# Side-chain substitutions in a minibinder against a Nocardia recombinase

The target is a Nocardia protein containing a resolvase/invertase-type recombinase catalytic domain, and the sequence used here may be just one domain of it. The binding site consists of a helical surface and the loops nearby.

Target sequence: MTLPPLCYGYLRLDLVDEDTVEAYDAALARIAFAEYQHQLAGVFHESSPQSCQLPPELVRLVAECVRAEAHMVLTIAGHLSGMGVARICVLDYIARQGRAHVVEVADAR

Starting binder, 64 residues: NRIDFSRYSFEELLELFVELHREKFEVQDRDPERARELRELQAELFSYLGRRYGGSRRFRDLFF

The predicted pose of the binder on its target:
């Protein structure tokens, strides 16, 4: 028996209703396991991204991916867009610093 | 400092855009003047990419 690989989730709190956050966390964990055979080790919640800098929870998520050797980031479509940093740069940061790839789901509920 | 962006491919300019961001982020605390220069160049590059490729779905998907 082998343990499934770990992954981390990322959720923009400014893009969801406050009372649905726990439901999104649970849905991401189900998708990680059911569709990708990964164990979701946690979800980083970004309250409000900073304008021209990398968002602090994204930075923490990437550091955790390195520390835990997690190579997948699971998020909802749109949650890596519309920040002050261009999406191509966000994806590069996750890939290069975190050595992880991104899976975006259209609807996690 | 003048770069003729028209001499480079879309892919080469994307690579440059990402590299400018990385360097800007690396130096922003210790050399804010250099970081400002990099931000200005990145803005010029973004403006060029928008003019040349702004109608393309690929450009929108990569930047927005």
């Amino acid at each position: 028996m082998t343990l499934p690989p770990l992954c981390y989730g990322y959720l923009r709190l400014d893009l969801v209703d406050e009372d649905t956050v726990e439901a999104y966390d649970a849905a991401l964990a189900r998708i990680a396991f059911a569709e990708y055979q990964h164990q979701l080790a946690g979800v980083f919640h970004e309250s409000s991204p900073q304008s021209c800098q990398l968002p602090p929870e994204l930075v923490r998520l990437v550091a955790e991916c390195v520390r835990a050797e997690a190579h997948m980031v699971l998020t909802i479509a749109g949650h890596l867009s519309g920040m002050g940093v261009a999406r191509i740069c966000v994806l590069d940061y996750i890939a290069r610093q975190g050595r992880a790839h991104v899976v975006e789901v259209a609807d996690a509920r | 400092n003048r770069i003729d962006f028209s001499r480079y491919s879309f892919e080469e300019l994307l690579e440059l855009f990402v590299e400018l961001h990385r360097e800007k982020f690396e130096v922003q605390d210790r050399d804010p003047e250099r970081a400002r220069e990099l931000r200005e160049l990145q803005a010029e590059l973004f403006s060029y990419l928008g003019r040349r490729y702004g109608g393309s779905r690929r450009f929108r998907d990569l930047f927005f």

On the target, Arg87, Ile88, Cys89, Asp92 and Arg96 lie in the helical part of the site, while Leu54, Ser81, Val85 and Ala86 lie in loops. The three-helix binder meets them mainly through helix 1 and the end of helix 3. All structures and binding outcomes described here are computational predictions, not measurements.

Each mutant is compared with the baseline, the best design up to that point. Substituted residues always belong to the binder.

## Valine in place of Leu62, alanine in place of Phe63

In helix 3, Leu62 rests against target Ile88 and shares a backbone-to-backbone hydrogen bond with it, while Phe63 covers target Ala86 and Ile88. With valine and alanine in their respective places, the mutant is inferior by the score. It has no reliably predicted position on the target. Both substitutions remove nonpolar surface, which probably leaves Ile88 poorly covered, but their effects cannot be separated here.

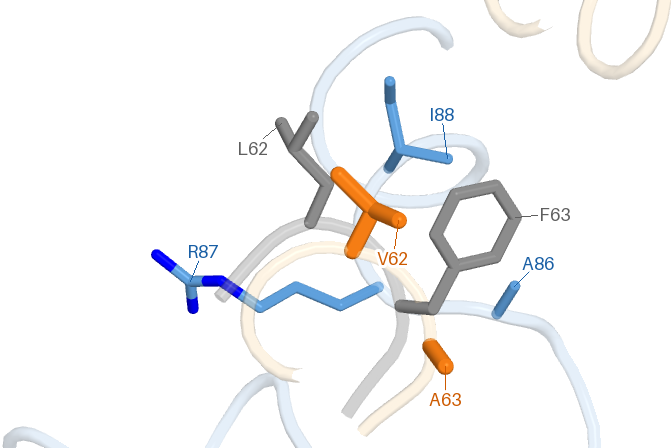
Valine and alanine in place of Leu62 and Phe63, with old side chains in gray, new ones in orange, and target Ala86, Arg87 and Ile88 in blue. The close-ups each come from a single predicted structure, whose polar contacts are dashed; the text goes by what most predictions agree on, which may be fewer bonds.

## Asparagine in place of Phe64

The binder's last residue, Phe64, hydrogen-bonds through its backbone to target Ser81. Asparagine in its place leaves the score essentially unchanged, and the baseline stays. Asn64 lies against Ser81 and makes a main-chain hydrogen bond with target Gly82. Backbone bonds need no particular side chain, which may be why the ring is dispensable.

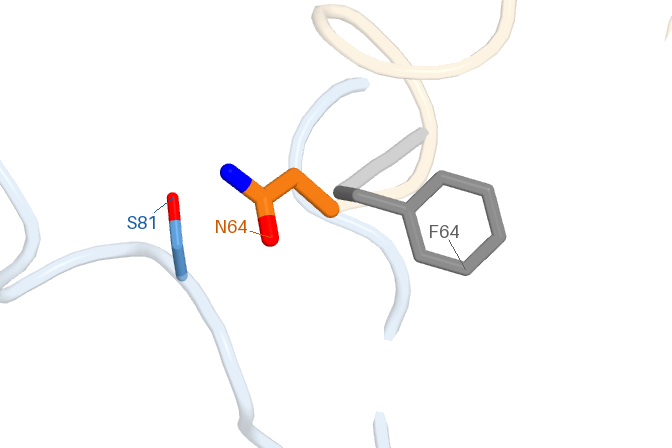
Asparagine in place of Phe64, beside target Ser81.

## Arginine in place of Asp61, tyrosine in place of Phe63

Arginine replaces Asp61, whose backbone bonds to target Arg87, and tyrosine replaces Phe63, which touches target Ala86 and Ile88. By the score, the pair is inferior. No dependable complex emerges. A positive charge near Arg87 or a hydroxyl on a nonpolar patch could each be responsible.

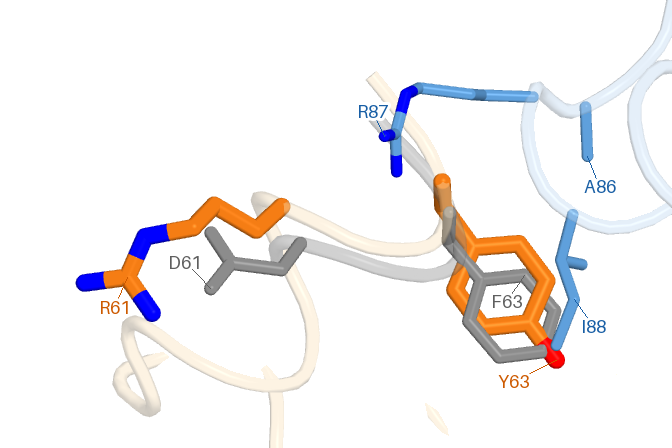
Arginine and tyrosine in place of Asp61 and Phe63, with target Ala86, Arg87 and Ile88.

## Asparagine in place of Phe17

Phe17 projects from helix 1 onto target Ala86, Ile88 and Cys89. Putting asparagine here gives a mutant that is inferior by the score. Its placement on the target is uncertain. A small polar amide probably cannot fill the space of the ring, and it is costly to bury without hydrogen-bond partners.

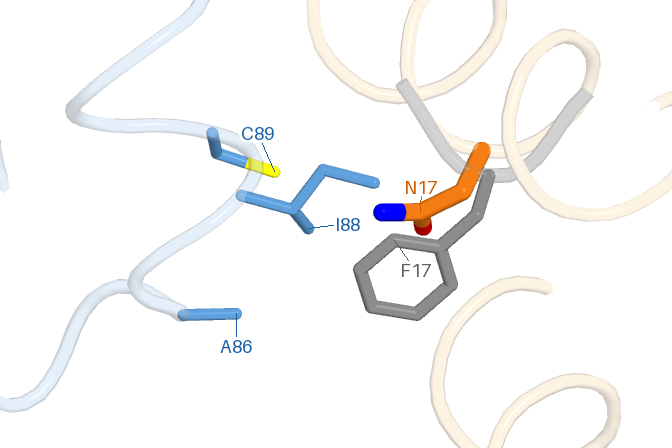
Asparagine in place of Phe17, laid onto the earlier design's pose beside target Ala86, Ile88 and Cys89.

## Leucine in place of Gln28, tyrosine in place of Leu62

Gln28 of helix 1, which only grazes target Gln53, becomes leucine, and Leu62, a partner of target Ile88, becomes tyrosine. The result is inferior to the baseline by the score. The prediction settles on no trustworthy arrangement. Tyrosine may fit poorly near Ile88, although this mutant alone cannot assign the blame.

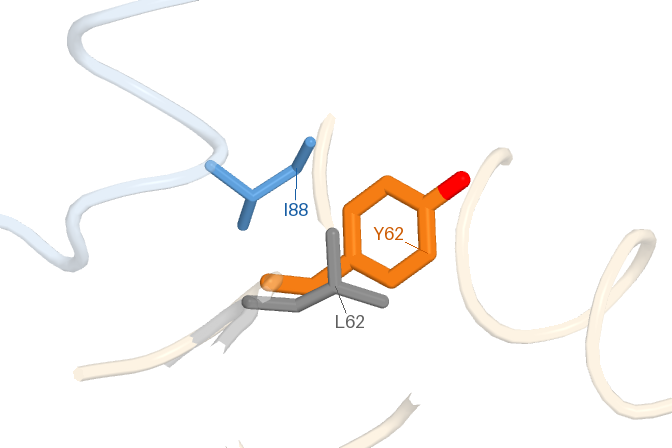
Tyrosine in place of Leu62, next to target Ile88.

## Arginine in place of both Leu14 and Gln42

Leu14 in helix 1 contacts target Ile88, and Gln42 in helix 2 just reaches target Cys89. With arginine at both positions, the design is inferior by the score. It cannot be placed on the target with confidence. Two long, charged side chains beside a hydrophobic patch are a plausible cause, and either might suffice.

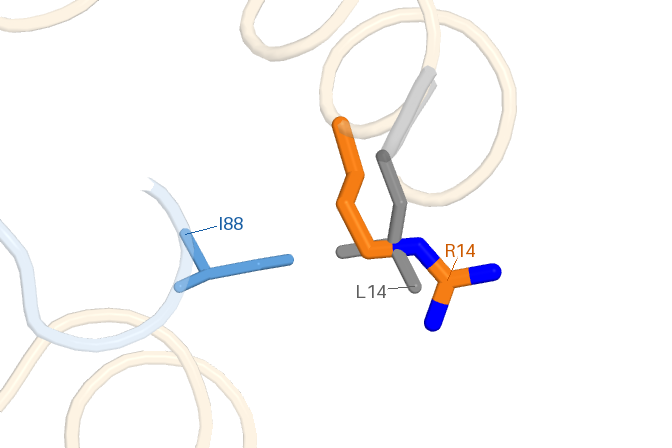
Arginine in place of Leu14, near target Ile88.

## Arginine in place of Leu62

Arginine alone now replaces Leu62, which both touches target Ile88 and bonds to its backbone. The score puts this mutant about level with the baseline, so leucine is retained. Arg62 preserves both interactions. Its methylene groups can presumably stand in for leucine while the charged tip reaches water.

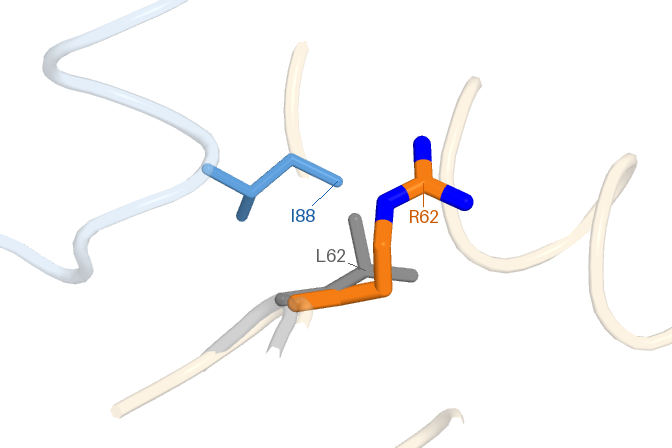
Arginine in place of Leu62, with target Ile88.

## Glutamine in place of Phe63

Phe63, lying over target Ala86 and Ile88, is exchanged for glutamine. This single substitution is inferior by the score. No convincing bound arrangement remains, suggesting that the patch needs a large nonpolar partner. Losing Phe63 could therefore also account for the earlier double mutants with alanine or tyrosine here.

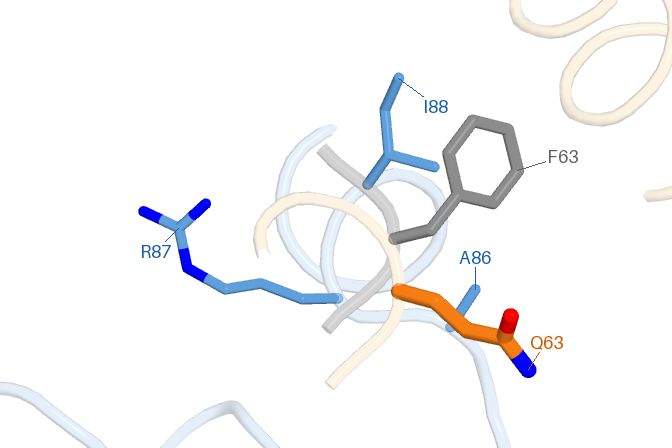
Glutamine in place of Phe63, with target Ala86, Arg87 and Ile88.

## Phenylalanine in place of His21

His21 in helix 1 sits against target Val85 and Cys89. Phenylalanine in its place is superior by the score, and this mutant becomes the baseline. Phe21 keeps both contacts and adds target Leu54. A somewhat larger ring without polar nitrogens probably suits these hydrophobic neighbors better, and it links the Leu54 loop to the helical part of the site.

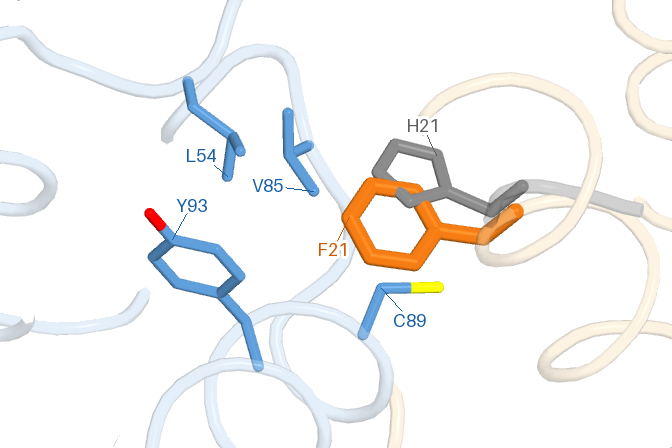
Phenylalanine in place of His21, among target Leu54, Val85, Cys89 and Tyr93.

## Glutamine in place of Phe25

One helical turn along, Phe25 touches target Leu54 and Tyr93 in the new baseline. The mutant with glutamine here proves superior by the score and is carried forward. Gln25 keeps the Leu54 contact but loses Tyr93, so the contacts alone do not explain the gain. Perhaps a second bulky ring next to Phe21 is harder to accommodate than a flexible amide.

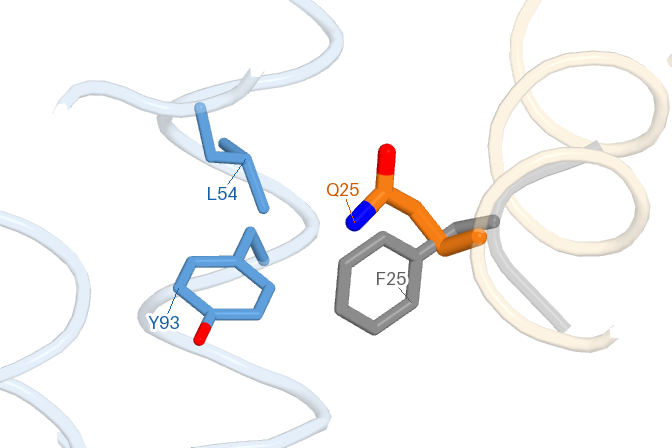
Glutamine in place of Phe25, with target Leu54 and Tyr93.

## Aspartate in place of Arg22

Arg22 in helix 1 forms a salt bridge with target Asp92 while lying against the similarly charged target Arg96. Reversing its charge with aspartate makes the design inferior by the score. Asp22 now pairs with Arg96 and sits close to the negative Asp92. Each version thus has both an attraction and a repulsion, and arginine's advantage may come from its longer reach and extra packing.

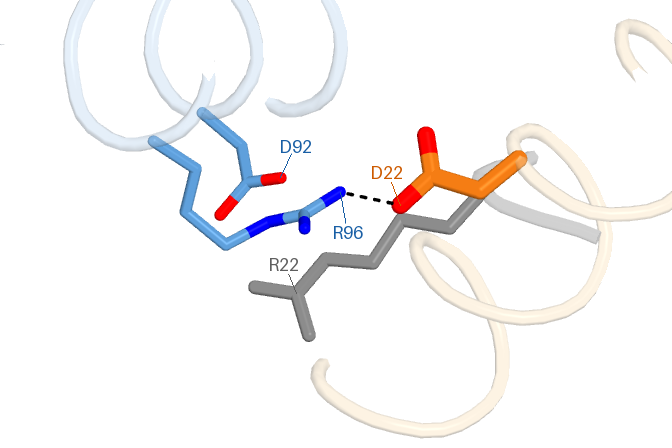
Aspartate in place of Arg22, near target Asp92 and Arg96.

## Tyrosine in place of Leu62

In the present baseline, Leu62 engages target Ile88 through the backbone hydrogen bond. Tyrosine, this time introduced alone, is inferior by the score. Tyr62 keeps the bond and leans on Ile88, but binder Phe63 loses its own contact with that residue. The rigid ring seems to displace a more useful neighbor, something leucine and the flexible arginine avoid.

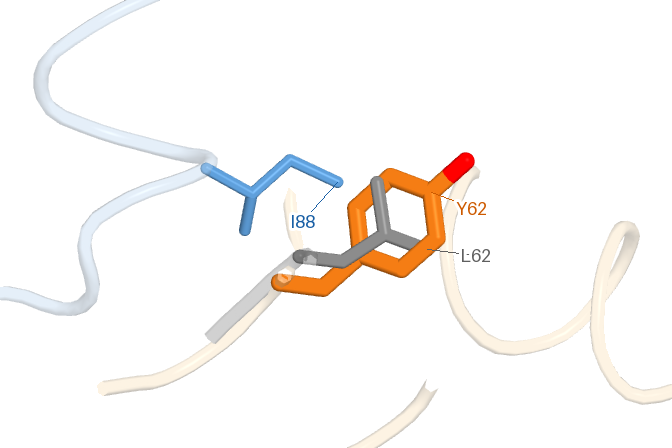
Tyrosine in place of Leu62, beside target Ile88.

## Aspartate in place of Glu11, glutamine in place of Arg39

Aspartate replaces Glu11 of helix 1, which has no consistent target contact, and glutamine replaces Arg39 of helix 2, which touches target Cys52. Together they are superior by the score, and both enter the baseline. Asp11 still has no regular partner and Gln39 still touches Cys52. The contacts offer no explanation, and neither substitution can be credited alone.

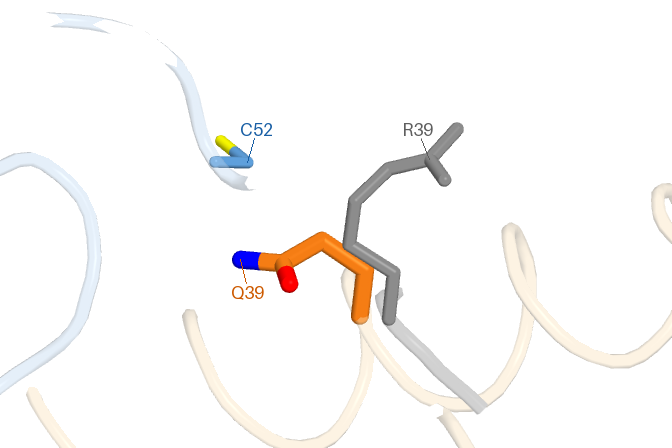
Glutamine in place of Arg39, beside target Cys52.

## Arginine in place of Glu37

Glu37 in helix 2 makes no lasting contact with the target. With arginine there, the mutant is comparable by the score and is not adopted. Arg37 finds no partner on the target either, which probably explains why reversing the charge matters so little.

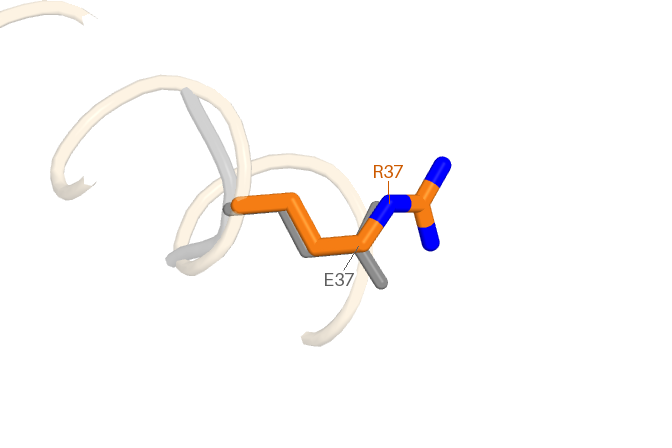
Arginine in place of Glu37, with no target residue close enough to draw.

## Valine in place of Gln25

Valine replaces Gln25, which rests on target Leu54. The score hardly moves, and glutamine stays. Val25 makes the same contact. Since a polar and a nonpolar residue serve about equally, the earlier gain at this position more likely reflects reduced bulk than added polarity.

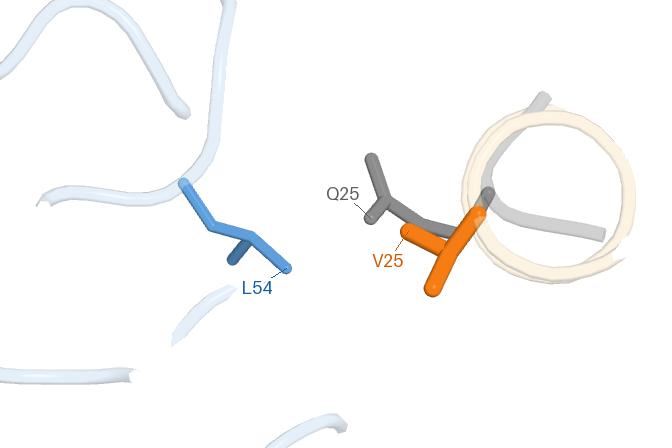
Valine in place of Gln25, next to target Leu54.

## Aspartate in place of Arg2

Arg2, in the binder's opening loop, has no persistent target contact. Aspartate in its place is roughly equivalent by the score, leaving the baseline as it is. Asp2 is likewise unengaged, so the charge here appears to have little bearing on the interface.

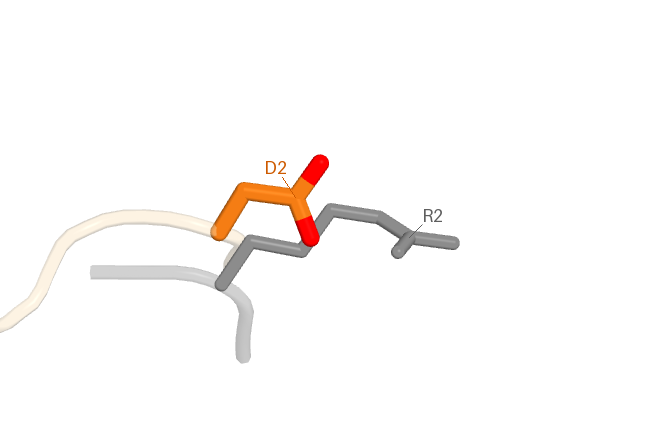
Aspartate in place of Arg2, with no target residue near enough to show.

## Phenylalanine in place of Lys24, isoleucine in place of Gln28

In helix 1, Lys24 hydrogen-bonds to the backbone of target Cys52, while Gln28 has no stable contact in this baseline. Changing them to phenylalanine and isoleucine, respectively, yields a mutant that is superior by the score and becomes the baseline. Phe24 lies against Cys52 and Ile28 against target Gln53, while binder Gln39 loses its Cys52 contact. Broader packing along this target loop apparently outweighs the lost interactions, though the share due to each substitution is unknown.

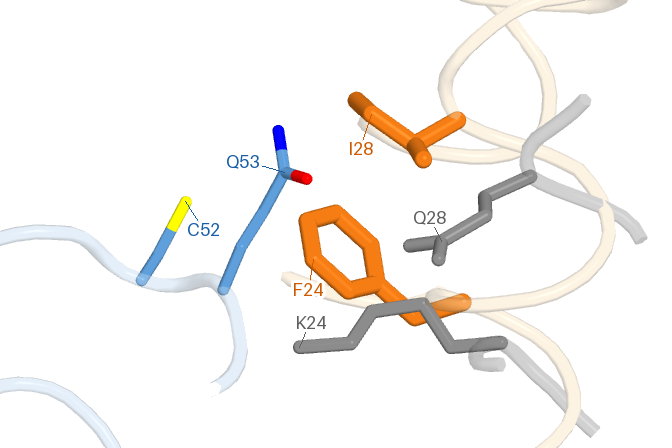
Phenylalanine and isoleucine in place of Lys24 and Gln28, with target Cys52 and Gln53.

## Lysine in place of Gly55

Gly55 lies in a binder loop without a regular partner on the target. Lysine here is neither superior nor inferior by the score, and glycine is kept. Lys55 gains no steady contact, and the loop seems able to accept a side chain.

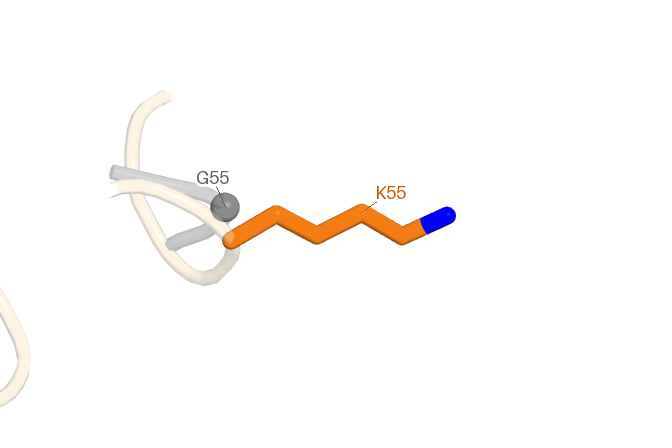
Lysine in place of Gly55, with no target residue within drawing range.

## Glycine in place of Phe21, phenylalanine in place of Gln25

Glycine replaces Phe21, which spans target Leu54, Val85 and Cys89, and phenylalanine replaces Gln25, which touches Leu54. By the score, this mutant is far inferior. Gly21 scarcely reaches Cys89, and although Phe25 contacts Leu54 and Val85, binder Leu14 loses its hold on target Ile88. Glycine probably leaves a cavity and may destabilize the helix, and a ring one turn away seems unable to compensate. Phe25 was already less favorable than glutamine, so both substitutions may contribute.

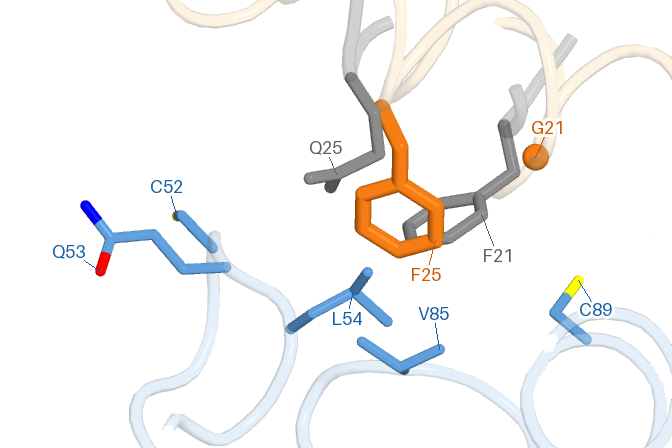
Glycine and phenylalanine in place of Phe21 and Gln25, with target Cys52, Gln53, Leu54, Val85 and Cys89.

## The final design

The best design overall has this sequence: NRIDFSRYSFDELLELFVELFREFQEVIDRDPERARELQELQAELFSYLGRRYGGSRRFRDLFF

It differs from the starting binder by carrying Asp11, Phe21, Phe24, Gln25, Ile28 and Gln39. It is far superior to the start by the score, and its interface is predicted with confidence, although whether it binds in reality is unknown.

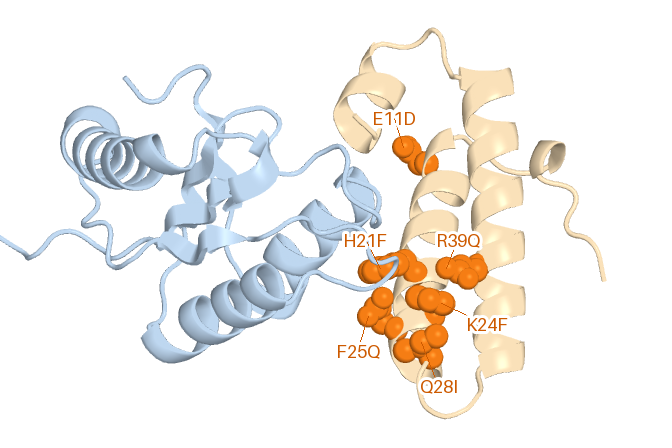
The whole final complex, with the target in pale blue, the binder in pale orange, and side chains that differ from the start as orange spheres.

## What this target wants from a binder

The predictions favor nonpolar cover for target Ile88 and its neighbors Ala86 and Cys89, supplied by binder Leu14, Phe17, Val18, Leu62 and Phe63. The evidence is clearest at positions 17 and 63, where exchanging either phenylalanine for an amide is enough to make the modelled complex unreliable. A further phenylalanine at binder position 21 extends the cover across target Val85 and Leu54.

Along the target loop from Cys52 to Leu54, the favored binder residues are Phe24 and Ile28, taken as a pair, with a modest side chain such as glutamine or valine at position 25. Opposite target Asp92 and Arg96, arginine is preferred to aspartate at binder position 22. Binder residues 61, 62 and 64 hydrogen-bond through their backbones, and there is some latitude in side chains, with arginine tolerated at 62 and asparagine at 64. The charge changes tried at binder positions 2, 37 and 55 make little difference.

For predicted binding, the things to avoid in the binder are polar side chains at 17 and 63, tyrosine at 62, aspartate at 22, and phenylalanine at 25 alongside Phe21. Paired substitutions also argue against arginines at 14 and 42 and, most strongly, against moving the ring from 21 to 25 and leaving glycine behind.